The surface at issue here lies on a pentatricopeptide repeat-containing protein, At5g27270-like isoform X1, from Actinidia eriantha, a member of a family of helical repeat proteins best known for binding RNA. The binder, a single-domain nanobody, covers a face built almost entirely from helices. That face is mixed in character: a greasy, partly aromatic patch lies close to several glutamates, with histidines, a serine and small glycines among them. Everything said below about structure and binding is computed; none of it has been measured in an assay.

Target sequence: MLQAGKLRDAANIYECMLSSGVLPSFQTYSIVISVYGQGRNLNKAVEIFNMARSTGVSLDEKAYSNLICCYGKDGKGHEASHMFGKMQEEGMKPGKVSYNIMLNVYATAGLYGEATELFLSHGER
Starting nanobody: EVQLVESGGGLVQAGGSLRLSCVASGIIISRSSMAWYRQPPGNERDWVATIFRERPDYADSVKGRFTVSRDNAKNTLYLQMNSLEPEDTATYYCWDYIRFIWGQGTLVTVSS

Residues are numbered along each chain as shown. Each design below alters the incumbent, the best design so far, which at first is the starting nanobody.

The first design carries three replacements, R31K in CDR1 and I98M and F100D in CDR3. With R31K, I98M and F100D in place, predicted binding falls, and the incumbent stays. In the incumbent, F100 packs against the target's F84, M102 and L118, its backbone hydrogen-bonds to Q88, I98 lies on E114, E117 and L118, and R31 only grazes E117. The variant has no reliable modelled placement, so its own contacts cannot be read. A charged aspartate is a poor substitute for a ring in a greasy patch, which may contribute, but the three replacements cannot be separated.

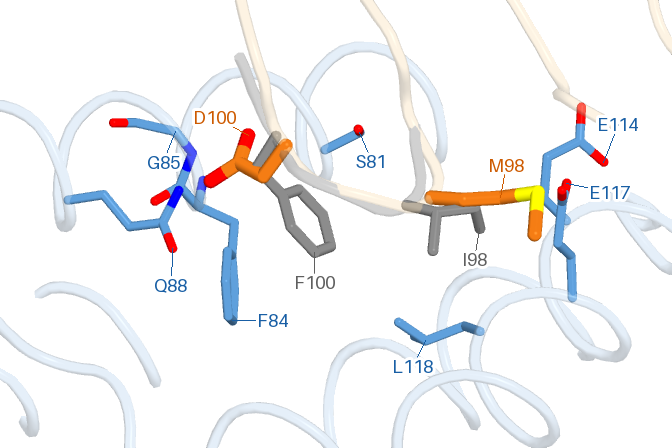
R31K/I98M/F100D, with F100D and I98M shown near target residues F84, E114, E117 and L118; the old side chains are gray, the new ones orange and the target's residues blue. Each close-up shows one of several predicted models, with close polar atoms joined by dashes; the text follows the consensus of the predictions, so the two can differ.

The next design combines F52Y in CDR2 with Y97R and I98R in CDR3. For this variant, predicted affinity for the target relative to the incumbent falls. Before the change, F52 packs on G113, while Y97 hydrogen-bonds to H78, packs on H78, S81, Y106 and E114, and makes a backbone hydrogen bond to Y106. I98 covers E114, E117 and L118. The model again gives no dependable pose. Swapping a ring and a greasy chain for two charged ones plausibly costs packing, though the share of each replacement is unknown.

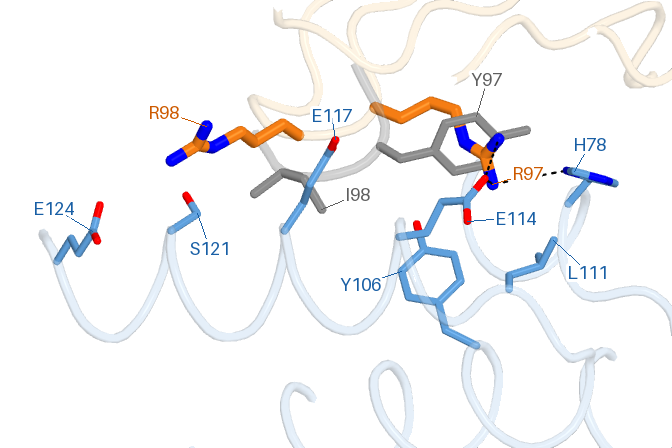
F52Y/Y97R/I98R, with Y97R and I98R shown near target residues H78, Y106, E114 and E117.

R99L replaces a CDR3 arginine with leucine. The R99L variant is predicted to bind the target worse. R99 has only a glancing contact with the target's Q88, and the variant's placement is too uncertain to compare. The contacts therefore do not explain the result.

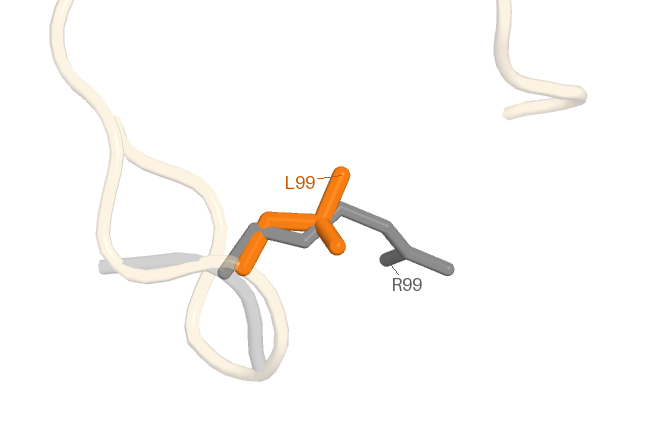
R99L in CDR3, with no target residue close enough to be drawn.

P56L changes a CDR2 proline to leucine. With P56L in place, predicted binding rises by a large margin, and the replacement is carried forward. Neither P56 nor L56 has a lasting contact with the target, so any benefit is indirect. Elsewhere, R53 now forms a salt bridge with E117, R55 forms one with E114, and F100 also packs on Y106; Y37 loses its packing on H82 and T50 its packing on H78. The new pairing of opposite charges may account for part of the gain, but how L56 brings it about is not shown.

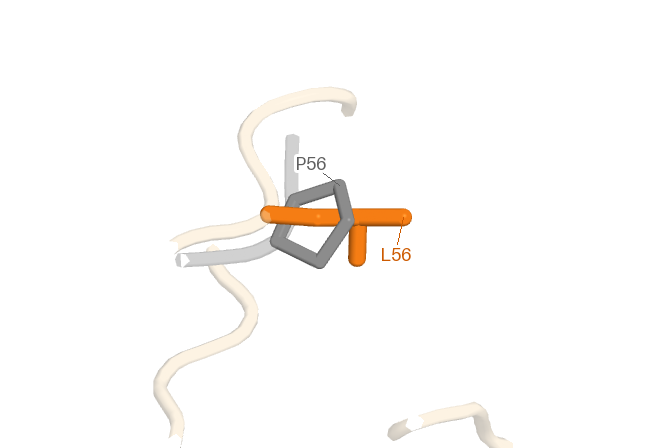
P56L in CDR2, with no target residue close enough to be drawn.

I98Y puts a tyrosine at the CDR3 position that lies on E114 and E117. For the I98Y variant, predicted affinity for the target relative to the incumbent falls. Y98 still packs on both glutamates, but R53 loses its salt bridge with E117. The larger side chain may simply fit less well here.

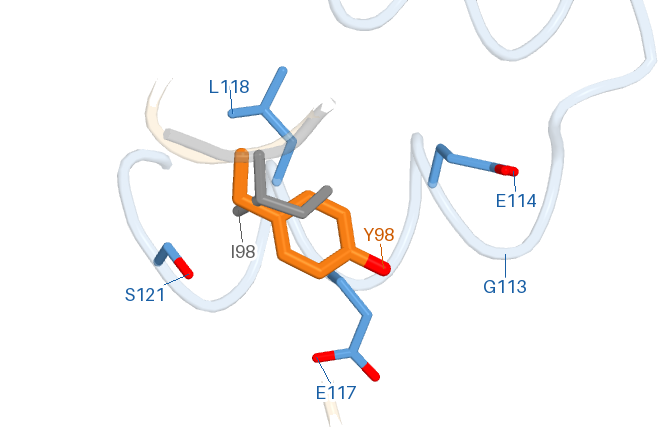
I98Y in CDR3, near target residues G113, E114, E117 and L118.

R99K exchanges the CDR3 arginine for lysine. The R99K variant is predicted to bind the target about equally well, and the incumbent is kept. The slight touch on Q88 disappears, while Y37 regains its packing on H82. Lysine, unlike leucine, preserves the positive charge, and that may be what this position needs.

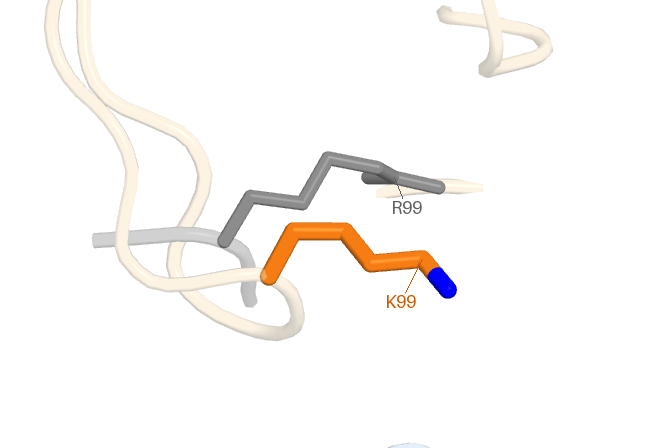
R99K in CDR3, with no target residue close enough to be drawn.

Another design joins S33G in CDR1, F52L in CDR2 and I98L in CDR3. With S33G, F52L and I98L in place, predicted binding falls sharply. In the incumbent, S33 hydrogen-bonds to E114 and packs on it, F52 packs on G113 and E117, and I98 lies on E114 and E117. No trustworthy pose exists for the variant. Glycine has no side chain with which to keep S33's contact, a possible factor, but the loss belongs to the trio.

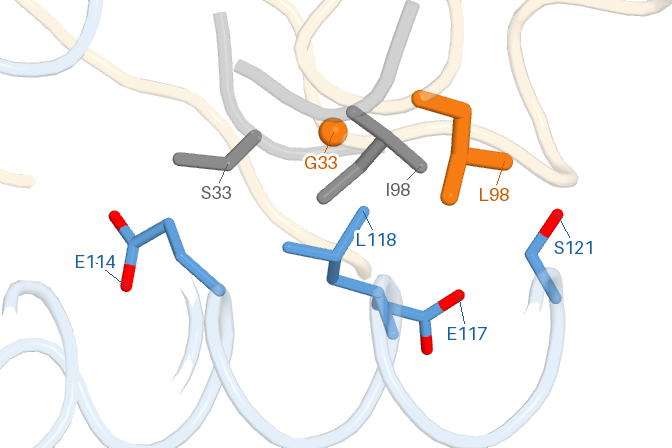
S33G/F52L/I98L, with S33G and I98L shown near target residues E114, E117 and L118.

R55Y replaces the CDR2 arginine that pairs with E114. For the R55Y variant, predicted affinity for the target relative to the incumbent falls steeply. Y55 finds no stable contact, and the neighboring salt bridge between R53 and E117 goes as well. An uncharged tyrosine cannot replace the ionic pairing, which probably matters here.

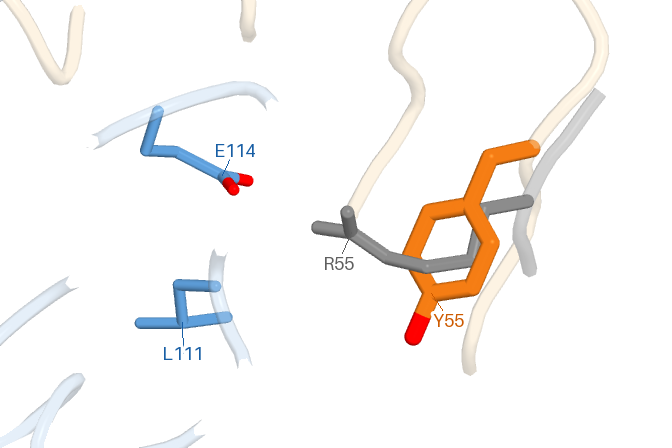
R55Y in CDR2, near target residues L111 and E114.

R55N places a short, neutral, polar side chain at the same position. The R55N variant is predicted to bind the target much worse. The salt bridge to E114 is gone, N55 makes no lasting contact, and R53 again lets go of E117. Polarity without charge is apparently not enough.

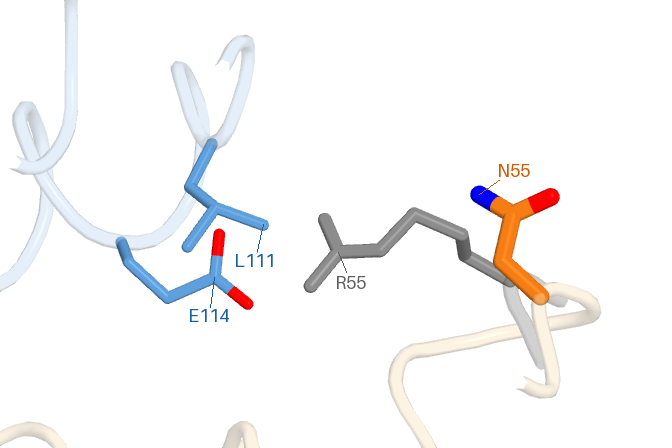
R55N in CDR2, near target residues L111 and E114.

F100V trims the CDR3 phenylalanine to valine. With F100V in place, predicted binding falls by a wide margin. F100 packs on F84, M102, Y106 and L118, and its backbone hydrogen-bonds to Q88; the variant's pose is too uncertain to show what survives. Valine is smaller and has no ring, so it probably fills this greasy patch poorly.

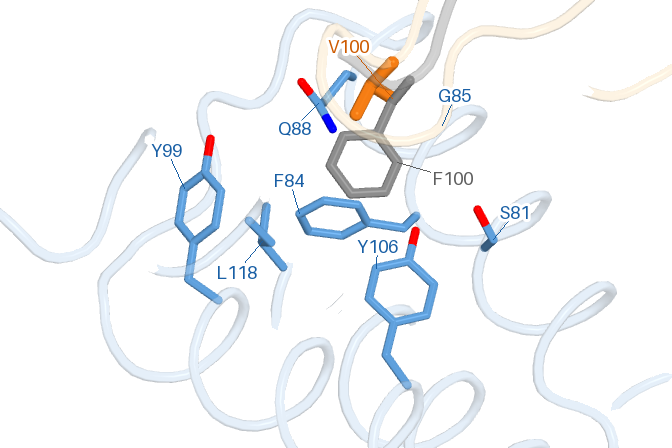
F100V in CDR3, near target residues F84, Y99, Y106 and L118.

R55K keeps a positive charge at the CDR2 position facing E114. For the R55K variant, predicted affinity for the target relative to the incumbent falls far. K55 has no steady contact where R55 made its salt bridge. Charge alone thus seems insufficient; the side chain must also engage E114, as arginine does in the model.

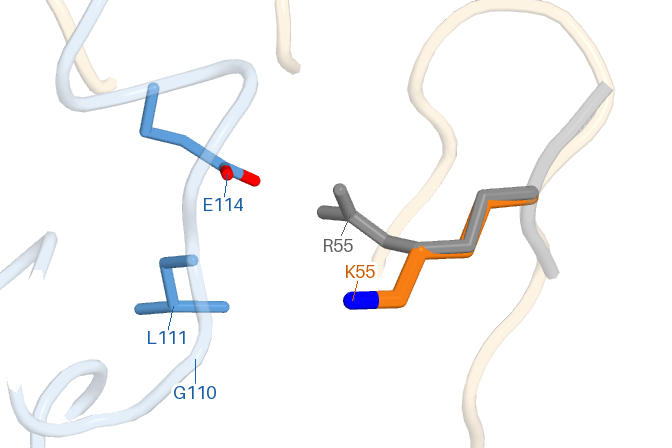
R55K in CDR2, near target residues G110, L111 and E114.

Y97R tests arginine at this CDR3 position by itself. The Y97R variant is predicted to bind the target worse. R97 keeps the backbone hydrogen bond to Y106 and gains a salt bridge with E114, but loses the tyrosine's hydrogen bond to H78 and its packing on H78, S81, Y106 and E114. The backbone hydrogen bond from F100 to Q88 also disappears. The new charge pair evidently does not make up for these losses.

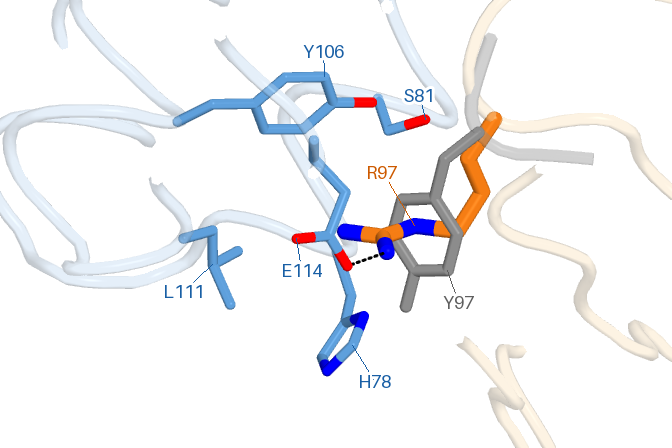
Y97R in CDR3, near target residues H78, S81, Y106 and E114.

The next design combines R31K in CDR1 with W95Y and Y97E in CDR3. With R31K, W95Y and Y97E in place, predicted binding rises, and all three join P56L in the incumbent. K31 still only grazes E117. W95 had hydrogen-bonded to S81 and packed on it; Y95 does both, adds a hydrogen bond to the S81 backbone and packs on G85. E97 keeps hydrogen bonds to H78 and, through its backbone, to Y106, but sits near E114, a like charge. The extra contacts of Y95 may help, though no replacement can be credited alone.

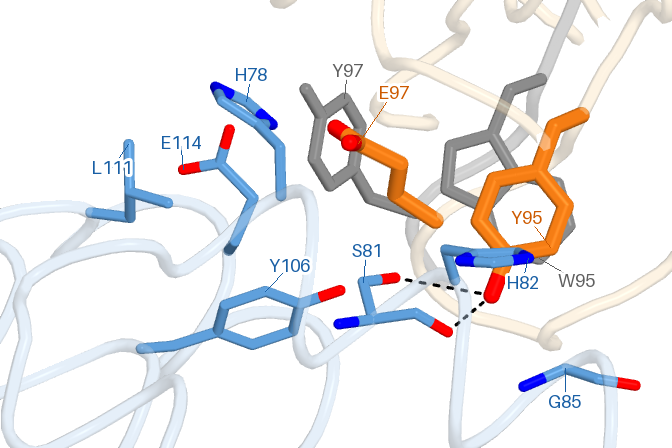
R31K/W95Y/Y97E, with W95Y and Y97E shown near target residues H78, S81, G85 and E114.

S33L in CDR1, D57E in CDR2 and E97S in CDR3 come together. For this variant, predicted affinity for the target relative to the incumbent stays level, so none is adopted. L33 packs on E114 but cannot make serine's hydrogen bond; position 57 has no firm contact before or after. S97 retains the backbone bond to Y106, loses the one to H78 and removes the like charge near E114. F52 shifts its packing from G113 and E114 to E117. Gains and losses may cancel, but the mixture does not show which.

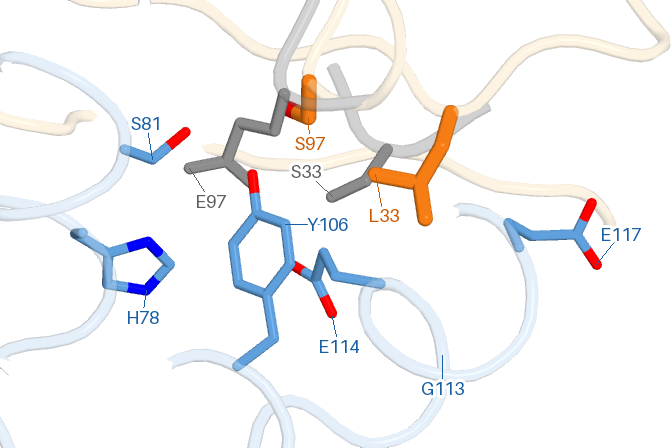
S33L/D57E/E97S, with S33L and E97S shown near target residues H78, Y106, E114 and E117.

E97N alters only the CDR3 glutamate. The E97N variant is predicted to bind the target better, and N97 enters the incumbent. The backbone hydrogen bond to Y106 remains, while the hydrogen bond to H78 gives way to one with S81. Asparagine stays polar but carries no charge to repel E114, a likely reason for the gain.

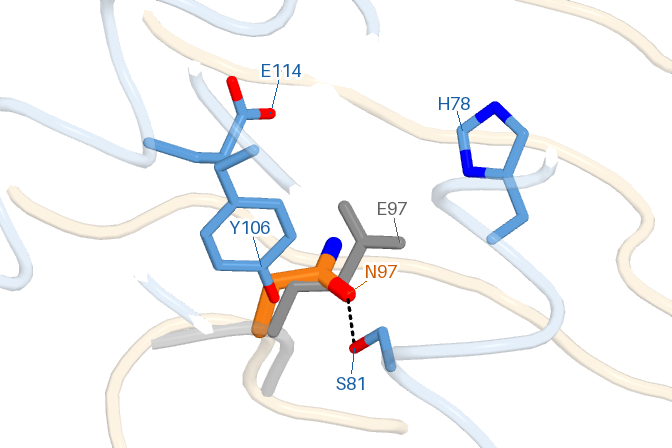
E97N in CDR3, near target residues H78, S81, Y106 and E114.

D57I in CDR2 is joined by Y95W and N97D in CDR3. With D57I, Y95W and N97D in place, predicted binding falls heavily. D57 had only brushed L111, and I57 has no firm contact. W95 keeps one hydrogen bond to S81 and packing on G85, but loses the bond to the S81 backbone. D97 holds the same hydrogen bonds as N97. Away from these positions, S33 loses its hydrogen bond to E114, R99 its backbone bond to Q88 and F100 its packing on Y106. Fewer polar contacts may explain some of the drop, without singling out one replacement.

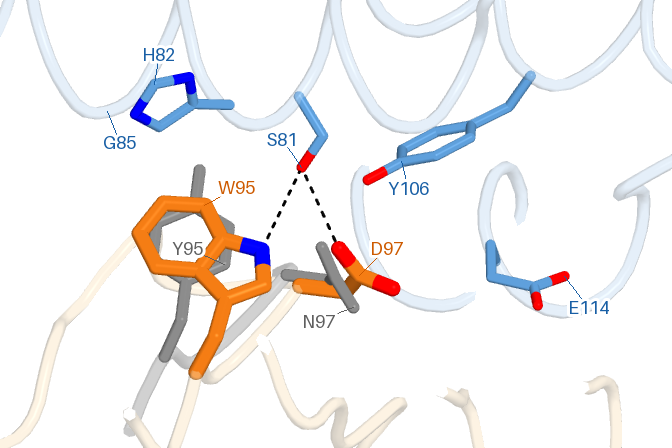
D57I/Y95W/N97D, with Y95W and N97D shown near target residues S81, G85, Y106 and E114.

I98F introduces a ring at the CDR3 position over E114 and E117. For the I98F variant, predicted affinity for the target relative to the incumbent falls. F98 packs on the same two glutamates, but F52 no longer packs on E114. As a bulkier side chain, phenylalanine may crowd this spot.

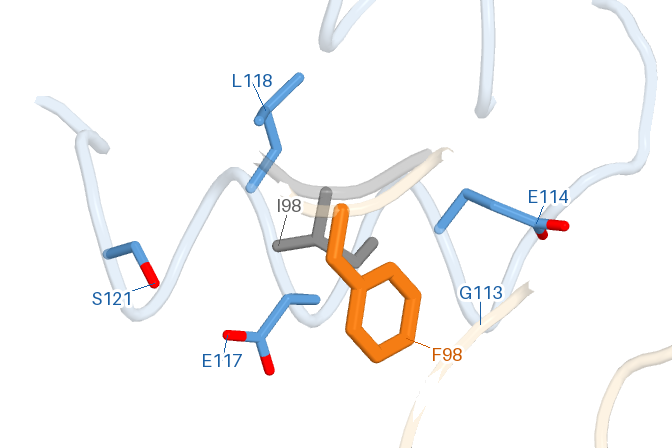
I98F in CDR3, near target residues G113, E114, E117 and L118.

F100L swaps the CDR3 phenylalanine for leucine. The F100L variant is predicted to bind the target far worse. F100 packs on F84, Y99, M102, Y106 and L118, with a backbone hydrogen bond to Q88; L100 keeps only F84 and Y99. Y95 and N97 also lose side-chain hydrogen bonds to S81, although R53 regains its salt bridge with E117. Leucine is greasy but not aromatic, and seems unable to cover the same patch.

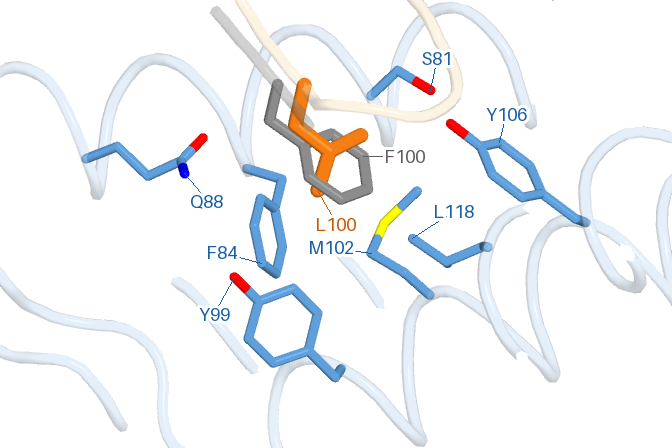
F100L in CDR3, near target residues F84, Y99, M102, Y106 and L118.

The overall best is therefore the incumbent carrying R31K, P56L, W95Y and Y97N, the last reached by way of glutamate. It is predicted to bind far better than the starting nanobody.

Best design: EVQLVESGGGLVQAGGSLRLSCVASGIIISKSSMAWYRQPPGNERDWVATIFRERLDYADSVKGRFTVSRDNAKNTLYLQMNSLEPEDTATYYCYDNIRFIWGQGTLVTVSS

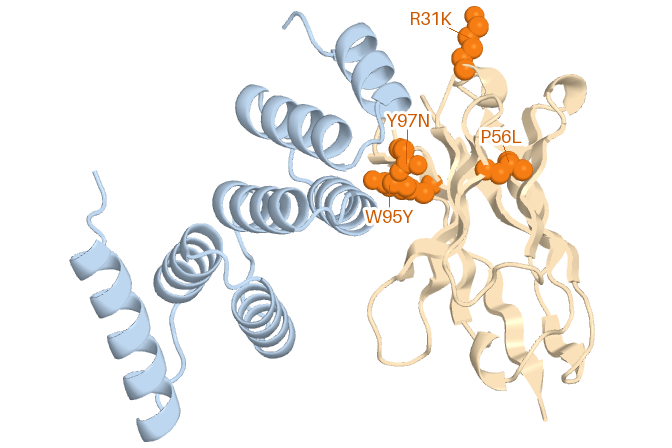
The whole final complex, with the target pale blue, the binder pale orange and the side chains that differ from the start shown as orange spheres.

What this target wants, on these predictions, is first a phenylalanine at binder position 100, set among F84, Y99, M102, Y106 and L118. Valine and leucine each cost a great deal there, and aspartate appears only in a losing combination. Second, it wants arginine at 55, in a salt bridge with E114; tyrosine, asparagine and even lysine are all predicted to be far worse.

Position 97 favors a neutral, polar asparagine that reaches S81. Arginine is disfavored when tested alone, and asparagine improves on glutamate. Position 98 favors isoleucine over the larger tyrosine and phenylalanine. At 99 a positive charge looks useful, since lysine matches arginine and leucine does not. Leucine at 56 helps greatly without touching the target, a reminder that a loop residue can act through its neighbors.

Other lessons are less certain. Tyrosine at 95 bonds well to S81, but was only ever tested alongside other replacements, as were all changes at 31, 33, 52 and 57. The framework residues Y37, R45, W47 and W102 contact the region around H78, H82, G85 and E89 in the final model; they were never varied, so keeping them is the cautious choice. Above all, the predictions advise against shrinking or charging the side chain at 100, giving up the arginine at 55, or adding bulk at 98.